The target is a ferrous iron transporter FeoA-like domain-containing protein from Bacteria, and the binder is a nanobody; residues are numbered sequentially along each chain.

Target sequence: MTSLDRVEENGRARVVDIQGGWGIRGRLGQMGIHPGDLLTVRRCGALRGPILIEVHGFQVALGRGIARRILVEGVK

Starting nanobody sequence: QVQLQESGGGLVQAGGSLRLSCVASGRNFSDSFMVWFRQAPGKERKFVAAIEGGATIYAESVKGRFTISRDNAKNTVHLQMNSLKPEDTAVYYCHSEDDRSGDFYWGKGTQVTVSS

The two are predicted to dock like this:
């Protein structure tokens, strides 16, 4: 288990948990990001910069701070 | 209170250019994550471009045509849109995050209409 900001470009991962209050969970949920959802990292920098993911066929961009709160596990 | 305000939209012919601005107030947004999304009538919001620090990413459909940039002194992010196509017609929104509070901020949007 790791955080979304550490997933490699083109890596697939399943959301395990979202750290924080339920306001942040609700807002991420409105973007299609819930525990159990499958994400693909489409673009990311090695150390910093925005992270572009694909979830439910749609692209979502996140900052590194929010991405660190999204715990994931790798999938094939 | 944090506010984001977009401007620069309008009506333009295909092949033309527009420059959008997103002015933030209420806190310093230097180097913060900022993103442009767009929403066409009857469709879901789509990612356009994002910036965090000095790093940028673009949706494939706009890469090479749009450029996101920021002016930290003015607390402003810009979207330079070139070679506009009718498919770029949408309301364009800027958005940011505060990772400490978990708050998300949205602007009210600016209409871009590209005629054929």
């Amino acid at each position: 288990m790791t955080s979304l900001d550490r997933v490699e470009e083109n890596g697939r991962a399943r959301v395990v948990d979202i750290q924080g209050g339920w306001g942040i969970r609700g807002r991420l949920g409105q973007m299609g990001i819930h525990p159990g959802d499958l994400l693909t990292v489409r673009r990311c920098g090695a150390l910093r910069g925005p992270i572009l993911i694909e979830v439910h066929g749609f692209q979502v961009a996140l900052g590194r701070g929010i991405a660190r709160r999204i715990l994931v596990e790798g999938v094939k | 209170q944090v506010q984001l305000q977009e401007s620069g939209g309008g009506l333009v012919q295909a092949g033309g250019s527009l420059r959008l601005s997103c002015v933030a107030s209420g806190r310093n947004f230097s180097d913060s994550f900022m993103v442009w999304f767009r929403q066409a009538p009857g469709k879901e919001r789509k990612f356009v471009a994002a910036i965090e620090g000095g790093a940028t990413i673009y949706a494939e459909s706009v890469k090479g045509r749009f450029t996101i940039s920021r002016d930290n002194a003015k607390n402003t992010v810009h979207l330079q849109m070139n070679s506009l196509k009718p498919e770029d017609t949408a309301v364009y929104y800027c958005h940011s995050e505060d990772d400490r509070s978990g708050d998300f901020y949205w602007g009210k949007g600016t209409q871009v209409t590209v005629s054929s």

Structures and outcomes alike were computed from predicted complexes, not measured, so whether any of these designs really binds is unknown.

## p.Phe33Met/p.Val35Met

The first mutant carried two changes in CDR1 of the starting nanobody, which was the first incumbent. The modelled interface deteriorated, a plain predicted loss, and the incumbent was kept. Binder Phe33 had lain against target Pro50, Ala61, Leu62 and Gly63, and Met33 covered the same four residues. Met35 gained a firmer contact with target Ala61 than Val35 had made. The cost appeared at binder Glu52 in CDR2, which lost its side-chain hydrogen bond to the backbone of target Arg64. The longer Met35 may have disturbed this neighbourhood, but the pair was not separated.

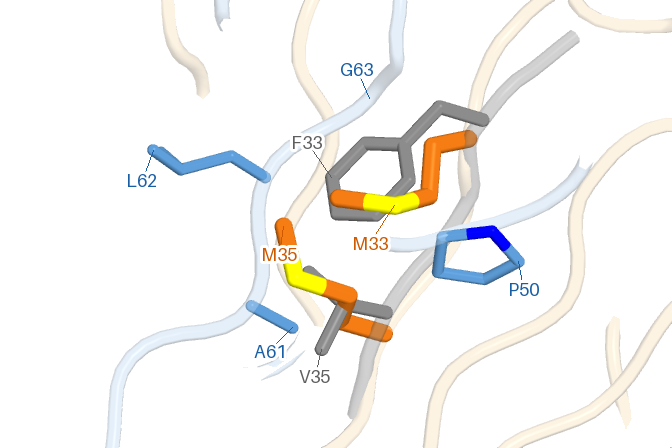
Close-up of p.Phe33Met/p.Val35Met, with the old side chains in gray, the new ones in orange and target residues Pro50, Ala61, Leu62 and Gly63 in blue. The close-ups each come from a single predicted structure, whose polar contacts are dashed; the text counts only contacts that most of the models share.

## p.Ala50Pro/p.Arg100Glu

This mutant joined a CDR2 change to one in CDR3. It was predicted to be deleterious, by a plain margin, and was not carried forward. Ala50 had touched target Pro50; Pro50 of the binder kept that contact and added target Ala61. In CDR3, Arg100 had been only marginally in contact with target Arg69, whereas Glu100 formed a hydrogen bond to it through its backbone. The one listed loss was framework Glu44 moving off target Phe58. These contacts do not explain the poorer result.

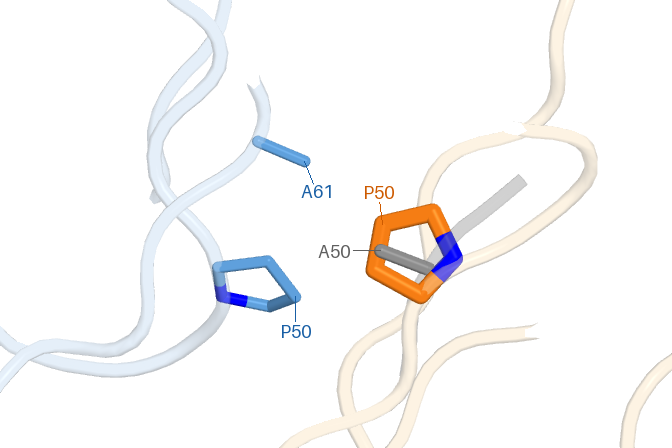
Close-up of p.Ala50Pro, with target residues Pro50 and Ala61 drawn.

## p.Phe33Val/p.Ala55Asp

Here a smaller CDR1 side chain was combined with a new acid in CDR2. The modelled interface improved plainly, and the mutant became the incumbent. Val33 kept target Pro50 and Gly63 but gave up Ala61 and Leu62, while the neighbouring binder Val35 now rested on Ala61. Ala55 had made only slight contact with target Gly49 and Pro50; Asp55 reached Arg48 and Gly49 and formed a salt bridge with Arg48. Opposite charges meeting at Arg48 offer a likely reason for the predicted gain, although the contribution of Val33 cannot be told apart.

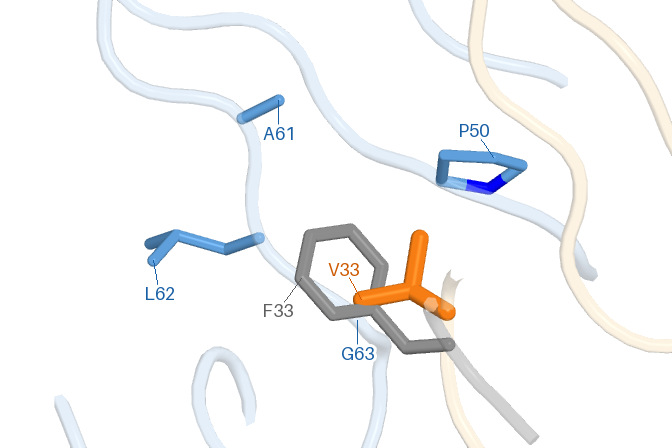
Close-up of p.Phe33Val, with target residues Pro50, Ala61, Leu62 and Gly63 drawn.

## p.Asp55Asn/p.Asp98Lys

Both changes removed an acid, one in CDR2 and one in CDR3. The result was a large predicted loss, and the incumbent stayed. Asn55 still lay against target Arg48 and Gly49, but being uncharged it could not keep the salt bridge with Arg48. Asp98 had only grazed target Ile66, and Lys98 made no lasting contact at all. Nearby, Val33 came away from target Pro50, Glu52 from Arg64 and Glu97 from Leu62. Replacing negative charge close to an arginine-bearing surface probably hurt, but the share of each change is unknown.

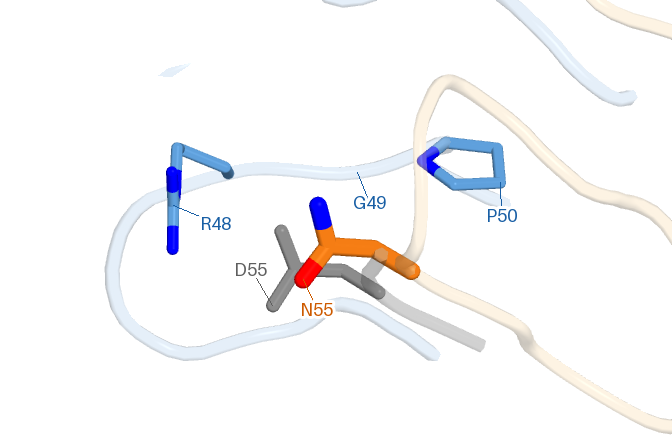
Close-up of p.Asp55Asn, with target residues Arg48, Gly49 and Pro50 drawn.

## p.Ile51Leu/p.Asp98Ile

A conservative CDR2 swap accompanied a change from acid to hydrophobe in CDR3. Together they were predicted to be neutral, so the incumbent was retained. Leu51 grazed target Pro50 just as Ile51 had. Ile98 did far more than Asp98, settling on target Ile24, Arg27 and Ile66. Against that, Val33 lost both Pro50 and Gly63, and Glu52 lost its packing on Arg64. New greasy contact in CDR3 may simply have been offset by these losses around CDR1 and CDR2.

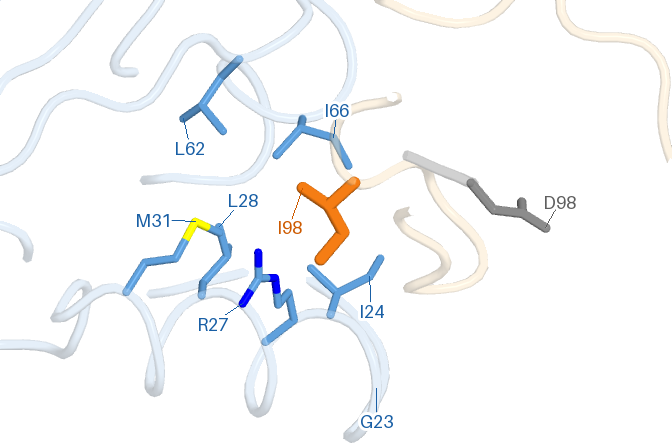
Close-up of p.Asp98Ile, with the old binder laid onto the new pose and target residues Gly23, Ile24, Arg27, Leu28, Met31, Leu62 and Ile66 drawn.

## p.Ala50Ile/p.Asp99Asn

This mutant enlarged a CDR2 side chain and neutralised an acid in CDR3. A large predicted loss followed, and the changes were dropped. Ile50 gained ground, touching target Ala61 and Leu62 as well as Pro50. Asn99, however, only skimmed Gly65 and Arg69, where Asp99 had packed on Gly65 and Ile66 and held Arg69 with a backbone hydrogen bond. Val33, Phe47 and Asp55 also each lost a contact. The added bulk at position 50 may have displaced its neighbours, though the loss at position 99 is an equally open explanation.

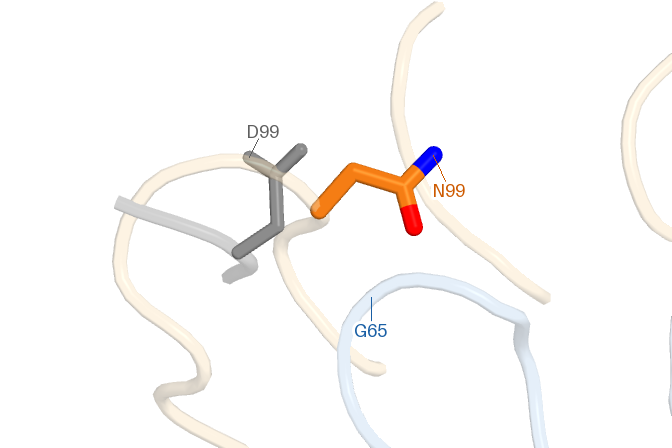
Close-up of p.Asp99Asn, with the old binder laid onto the new pose and target residue Gly65 drawn.

## p.Glu52His/p.Asp99Glu

The CDR2 acid at position 52 became histidine while the CDR3 acid at 99 was lengthened. The modelled interface deteriorated plainly, leaving the incumbent in place. Glu52 had packed on target Gly49, Pro50, Gly63 and Arg64 and hydrogen-bonded to the backbone of Arg64; His52 kept only Pro50 and bonded instead to the backbone of Arg48. Glu99 kept its backbone bond to Arg69, and its side chain added hydrogen bonds to the backbone of Arg64, Gly65 and Ile66. Those gains did not rescue the prediction, perhaps because the acid at 52 was missed.

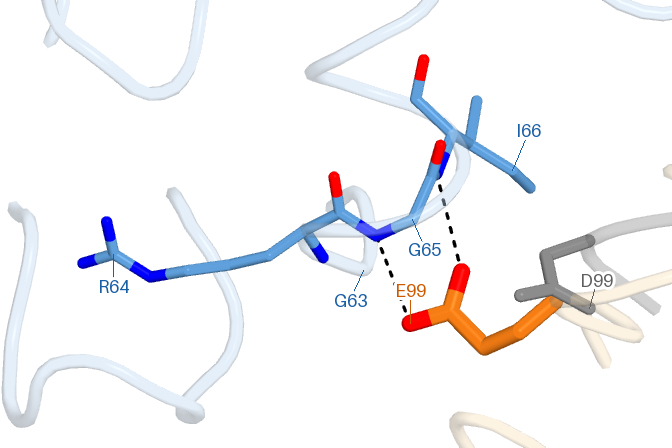
Close-up of p.Asp99Glu, with target residues Gly63, Arg64, Gly65 and Ile66 drawn.

## p.Val33Pro/p.Phe104Leu

One change fell in CDR1 and the other near the end of CDR3. The pair was predicted to be deleterious, plainly so, and was set aside. Pro33 held target Gly63 but not Pro50. Phe104 had spread across target Arg27, Leu28, Met31 and Leu62, and Leu104 touched Arg27 alone. Loss of the broad aromatic ring from this hydrophobic patch is a plausible cause, though proline at 33 may have contributed.

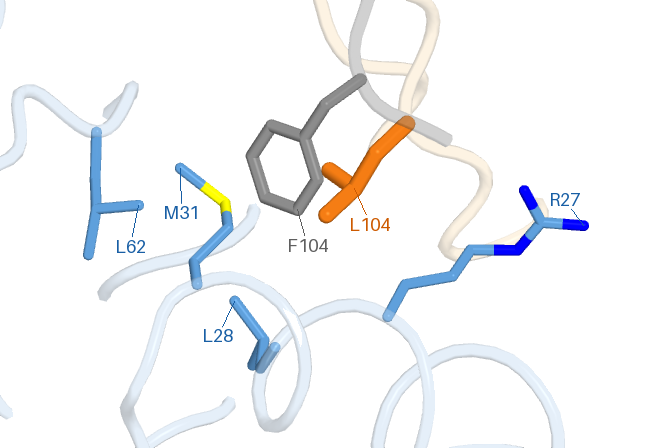
Close-up of p.Phe104Leu, with target residues Arg27, Leu28, Met31 and Leu62 drawn.

## p.Asp55Asn/p.Asp99Glu

Two changes already seen in other company were paired in this mutant. No real shift was predicted, and the incumbent remained. Asn55 again kept its packing on target Arg48 and Gly49 while the salt bridge with Arg48 disappeared. Glu99 stayed on Gly65 and kept the backbone hydrogen bond to Arg69, but left Ile66. Since Asn55 was tolerated here, its appearance beside Lys98 earlier does not by itself account for that large loss.

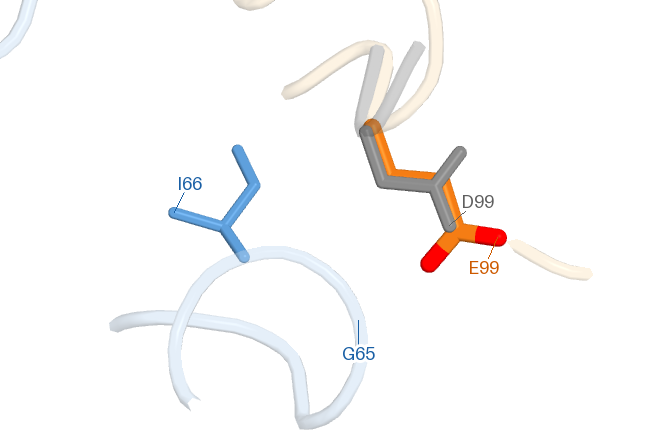
Close-up of p.Asp99Glu in the mutant that also carries p.Asp55Asn, with target residues Gly65 and Ile66 drawn.

## p.Glu97Asp/p.Asp99Glu

Two CDR3 acids traded lengths, one shortened and the other extended. The modelled interface improved plainly, and this mutant became the new incumbent. Asp97 kept the side-chain hydrogen bond to the backbone of target Gly63 and the packing on Ile66, losing only Leu62. Glu99 kept Gly65 and the backbone bond to Arg69. Framework Phe37 gained target Gln59, while Phe47 lost it. Both negative charges survived, which fits a design that held its main CDR3 contacts, but the contacts do not show where the gain arose.

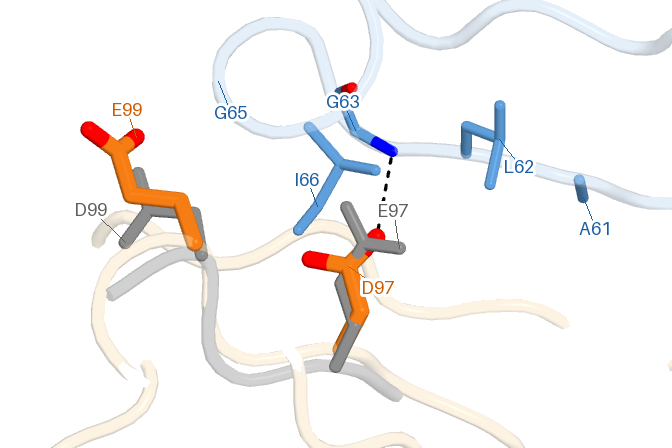
Close-up of p.Glu97Asp/p.Asp99Glu, with target residues Ala61, Leu62, Gly63, Gly65 and Ile66 drawn.

## p.Glu99Ser/p.Phe104His

Both changes put smaller, more polar or uncharged side chains into CDR3. A large predicted loss resulted, so the incumbent was unchanged. Ser99 barely met target Ile66 and Arg69, losing the contact with Gly65 and the backbone hydrogen bond to Arg69. His104 held on to Arg27 but left Leu28, Met31 and Leu62. Histidine is aromatic yet more polar than phenylalanine, a probable drawback against those hydrophobic residues; the effect of Ser99 was not isolated.

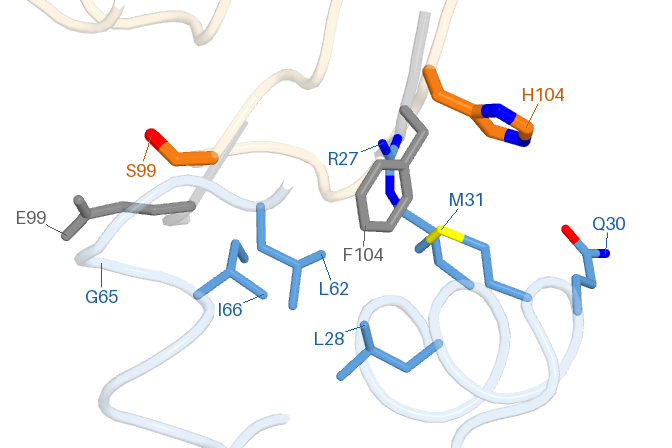
Close-up of p.Phe104His/p.Glu99Ser, with target residues Arg27, Leu28, Gln30, Met31, Leu62, Gly65 and Ile66 drawn.

## p.Glu52Lys/p.Phe104Ile

The charge at CDR2 position 52 was reversed and the CDR3 aromatic was replaced by an aliphatic side chain. The mutant was predicted to be strongly deleterious and went no further. The model did not settle on a trustworthy placement, so no new contacts can be compared. What was at stake is clear: Glu52 had bonded to the backbone of target Arg64, and Phe104 had covered Arg27, Leu28, Met31 and Leu62. Placing a positive lysine near Arg64 may well have been unfavourable.

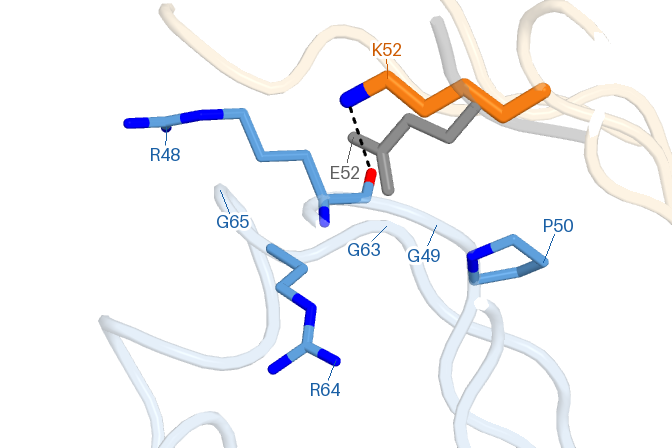
Close-up of p.Glu52Lys, with target residues Arg48, Gly49, Pro50, Gly63, Arg64 and Gly65 drawn.

## p.Ile51Ser/p.Tyr58Phe

These two changes sat in CDR2, at positions with little hold on the target. They were predicted to be neutral, and the incumbent stood. Ser51 touched target Pro50 as lightly as Ile51 had. Phe58 gained a backbone hydrogen bond to target Arg43, which Tyr58 had only brushed. Elsewhere, Phe37 left Gln59, Phe47 left Ala61, and Lys63 came near the like-charged Arg43. Small gains and losses may have cancelled.

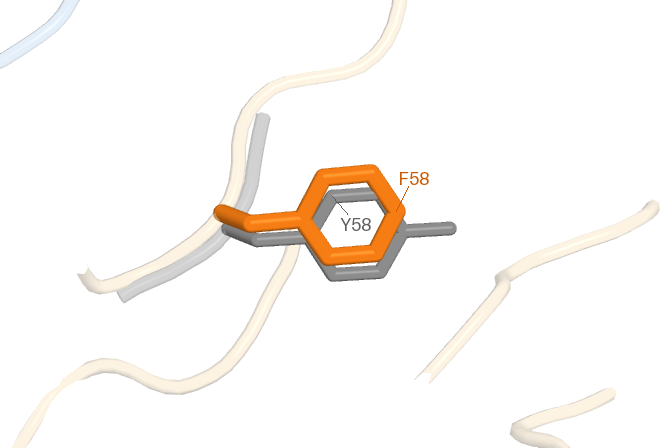
Close-up of p.Tyr58Phe, with no target residue close enough to be drawn.

## p.Asp97Ser/p.Asp103Gln

Two CDR3 acids gave way to neutral polar residues. The outcome was a plain predicted loss, and the incumbent held. Ser97 lost the hydrogen bond to the backbone of target Gly63 and scarcely touched Ile66. Gln103 exchanged the salt bridge with target Arg27 for a hydrogen bond. Glu99 did gain a side-chain bond to the backbone of Ile66. The shorter Ser97 may have been unable to replace Asp97, but either change could have done the harm.

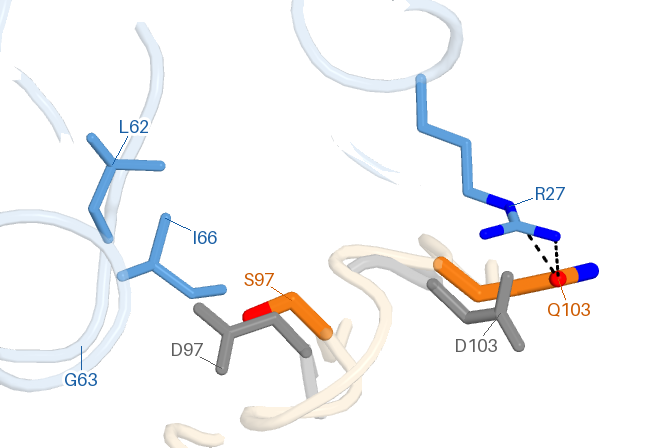
Close-up of p.Asp97Ser/p.Asp103Gln, with target residues Arg27, Leu62, Gly63 and Ile66 drawn.

## p.Ala50Met/p.Glu99Asp

A larger CDR2 residue was combined with a return to the shorter acid at CDR3 position 99. The modelled interface deteriorated plainly, and neither change was kept. Met50 extended from target Pro50 to Ile51 and Leu52. Asp99 preserved Gly65 and the backbone hydrogen bond to Arg69, and added Ile66. Only Phe47's contact with Ala61 was lost. Crowding by Met50 is possible, but the mostly favourable contact changes leave the result largely unexplained.

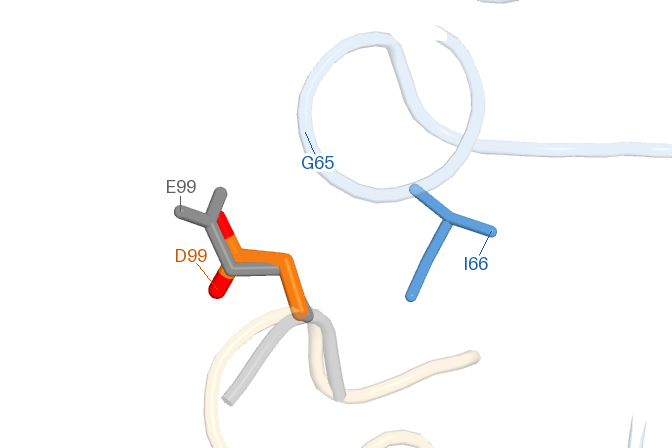
Close-up of p.Glu99Asp, with target residues Gly65 and Ile66 drawn.

## p.Thr56Ile/p.Asp103Arg

This mutant altered a CDR2 residue away from the target and reversed a charge in CDR3. It was predicted to be beneficial, with a plain gain, and became the incumbent. Neither Thr56 nor Ile56 had a lasting target contact. Arg103 still packed on target Arg27, but the former salt bridge became a meeting of like charges. Meanwhile, binder Ser101 and Gly102 each gained a backbone hydrogen bond to Arg27. Those bonds may have compensated for the repulsion, though the contacts do not fully explain the improvement.

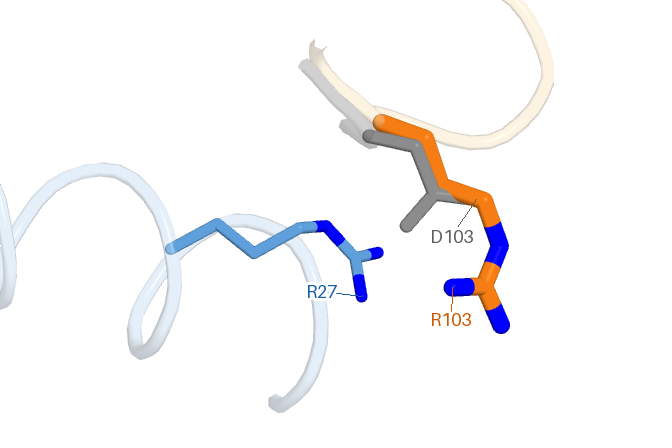
Close-up of p.Asp103Arg, with target residue Arg27 drawn.

## p.Glu52Ile/p.Arg100Lys

The CDR2 acid was replaced by a hydrophobe, alongside a charge-preserving swap in CDR3. A large predicted loss sent the comparison back to the incumbent. Ile52 retained target Gly49 and Pro50 but lost Gly63, Arg64 and the hydrogen bond to the Arg64 backbone. Lys100 only brushed Arg69. The backbone bonds from Ser101 and Gly102 to Arg27 also vanished. Aliphatic Ile52 cannot make the side-chain hydrogen bond that Glu52 made, a likely part of the loss.

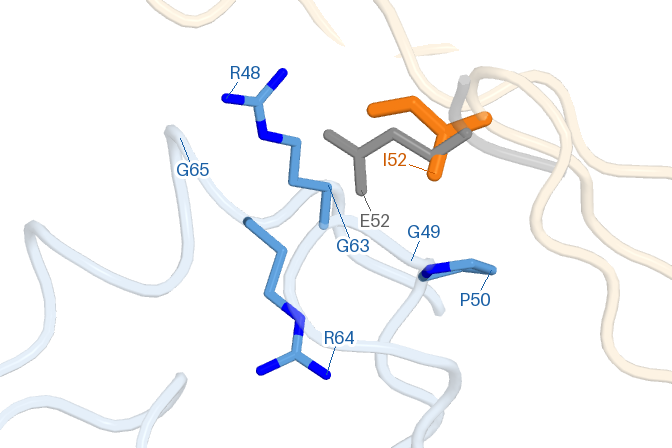
Close-up of p.Glu52Ile, with target residues Arg48, Gly49, Pro50, Gly63, Arg64 and Gly65 drawn.

## p.Asp98Tyr/p.Phe104Ile

An aromatic was introduced at one CDR3 position and removed from another. The modelled interface deteriorated badly, and the incumbent was kept. Tyr98 merely skimmed target Arg27, while Ile104 lost every lasting contact that Phe104 had made with Arg27, Leu28, Met31 and Leu62. Glu99 also lost its backbone hydrogen bond to Arg69. The new aromatic evidently did not replace the old one in the model, and the missing ring at 104 is the likelier cause.

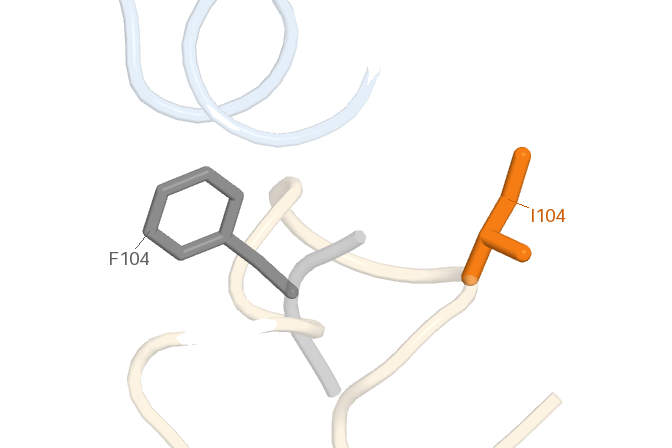
Close-up of p.Phe104Ile, with the old binder laid onto the new pose and no target residue close enough to be drawn.

## The best design and what this target wants

The best design overall was the p.Thr56Ile/p.Asp103Arg mutant, which also carried Val33, Asp55, Asp97 and Glu99. It showed a large predicted gain over the starting nanobody, with a confidently modelled interface.

Final nanobody sequence: QVQLQESGGGLVQAGGSLRLSCVASGRNFSDSVMVWFRQAPGKERKFVAAIEGGDIIYAESVKGRFTISRDNAKNTVHLQMNSLKPEDTAVYYCHSDDERSGRFYWGKGTQVTVSS

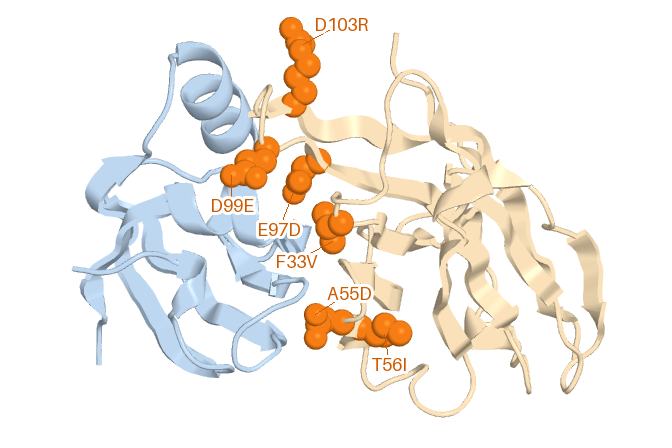
The whole final complex, with the target in pale blue, the binder in pale orange and the side chains that differ from the start as orange spheres.

The predictions favor a large aromatic at binder position 104, where Phe covers target Arg27, Leu28, Met31 and Leu62; Leu, His and Ile all accompanied losses. They also favor Glu at 52, bonded to the target's Arg64 backbone, over His, Lys or Ile. In CDR3, an acid at 97 suits the Gly63 backbone, and an acid at 99 suits the stretch from Gly65 to Arg69, with Asn and Ser there both accompanying large losses. Every one of these replacements was tested alongside another change, so the lessons rest on recurrence, not isolation.

At position 50, small Ala is favored: Pro, Ile and Met gained contacts, yet each appeared in a poorer mutant. Val at 33 and Asp at 55 arrived together in an improved one, but Asn55 was also tolerated once. Positions 51 and 58 appear permissive. Arg103 is a caution against judging by charge alone, since it faces target Arg27 in the best design, perhaps helped by neighbouring backbone bonds. What to avoid, on these predictions, is trimming the aromatic at 104, removing the acid at 52, or adding bulk at 50 merely to gain contacts.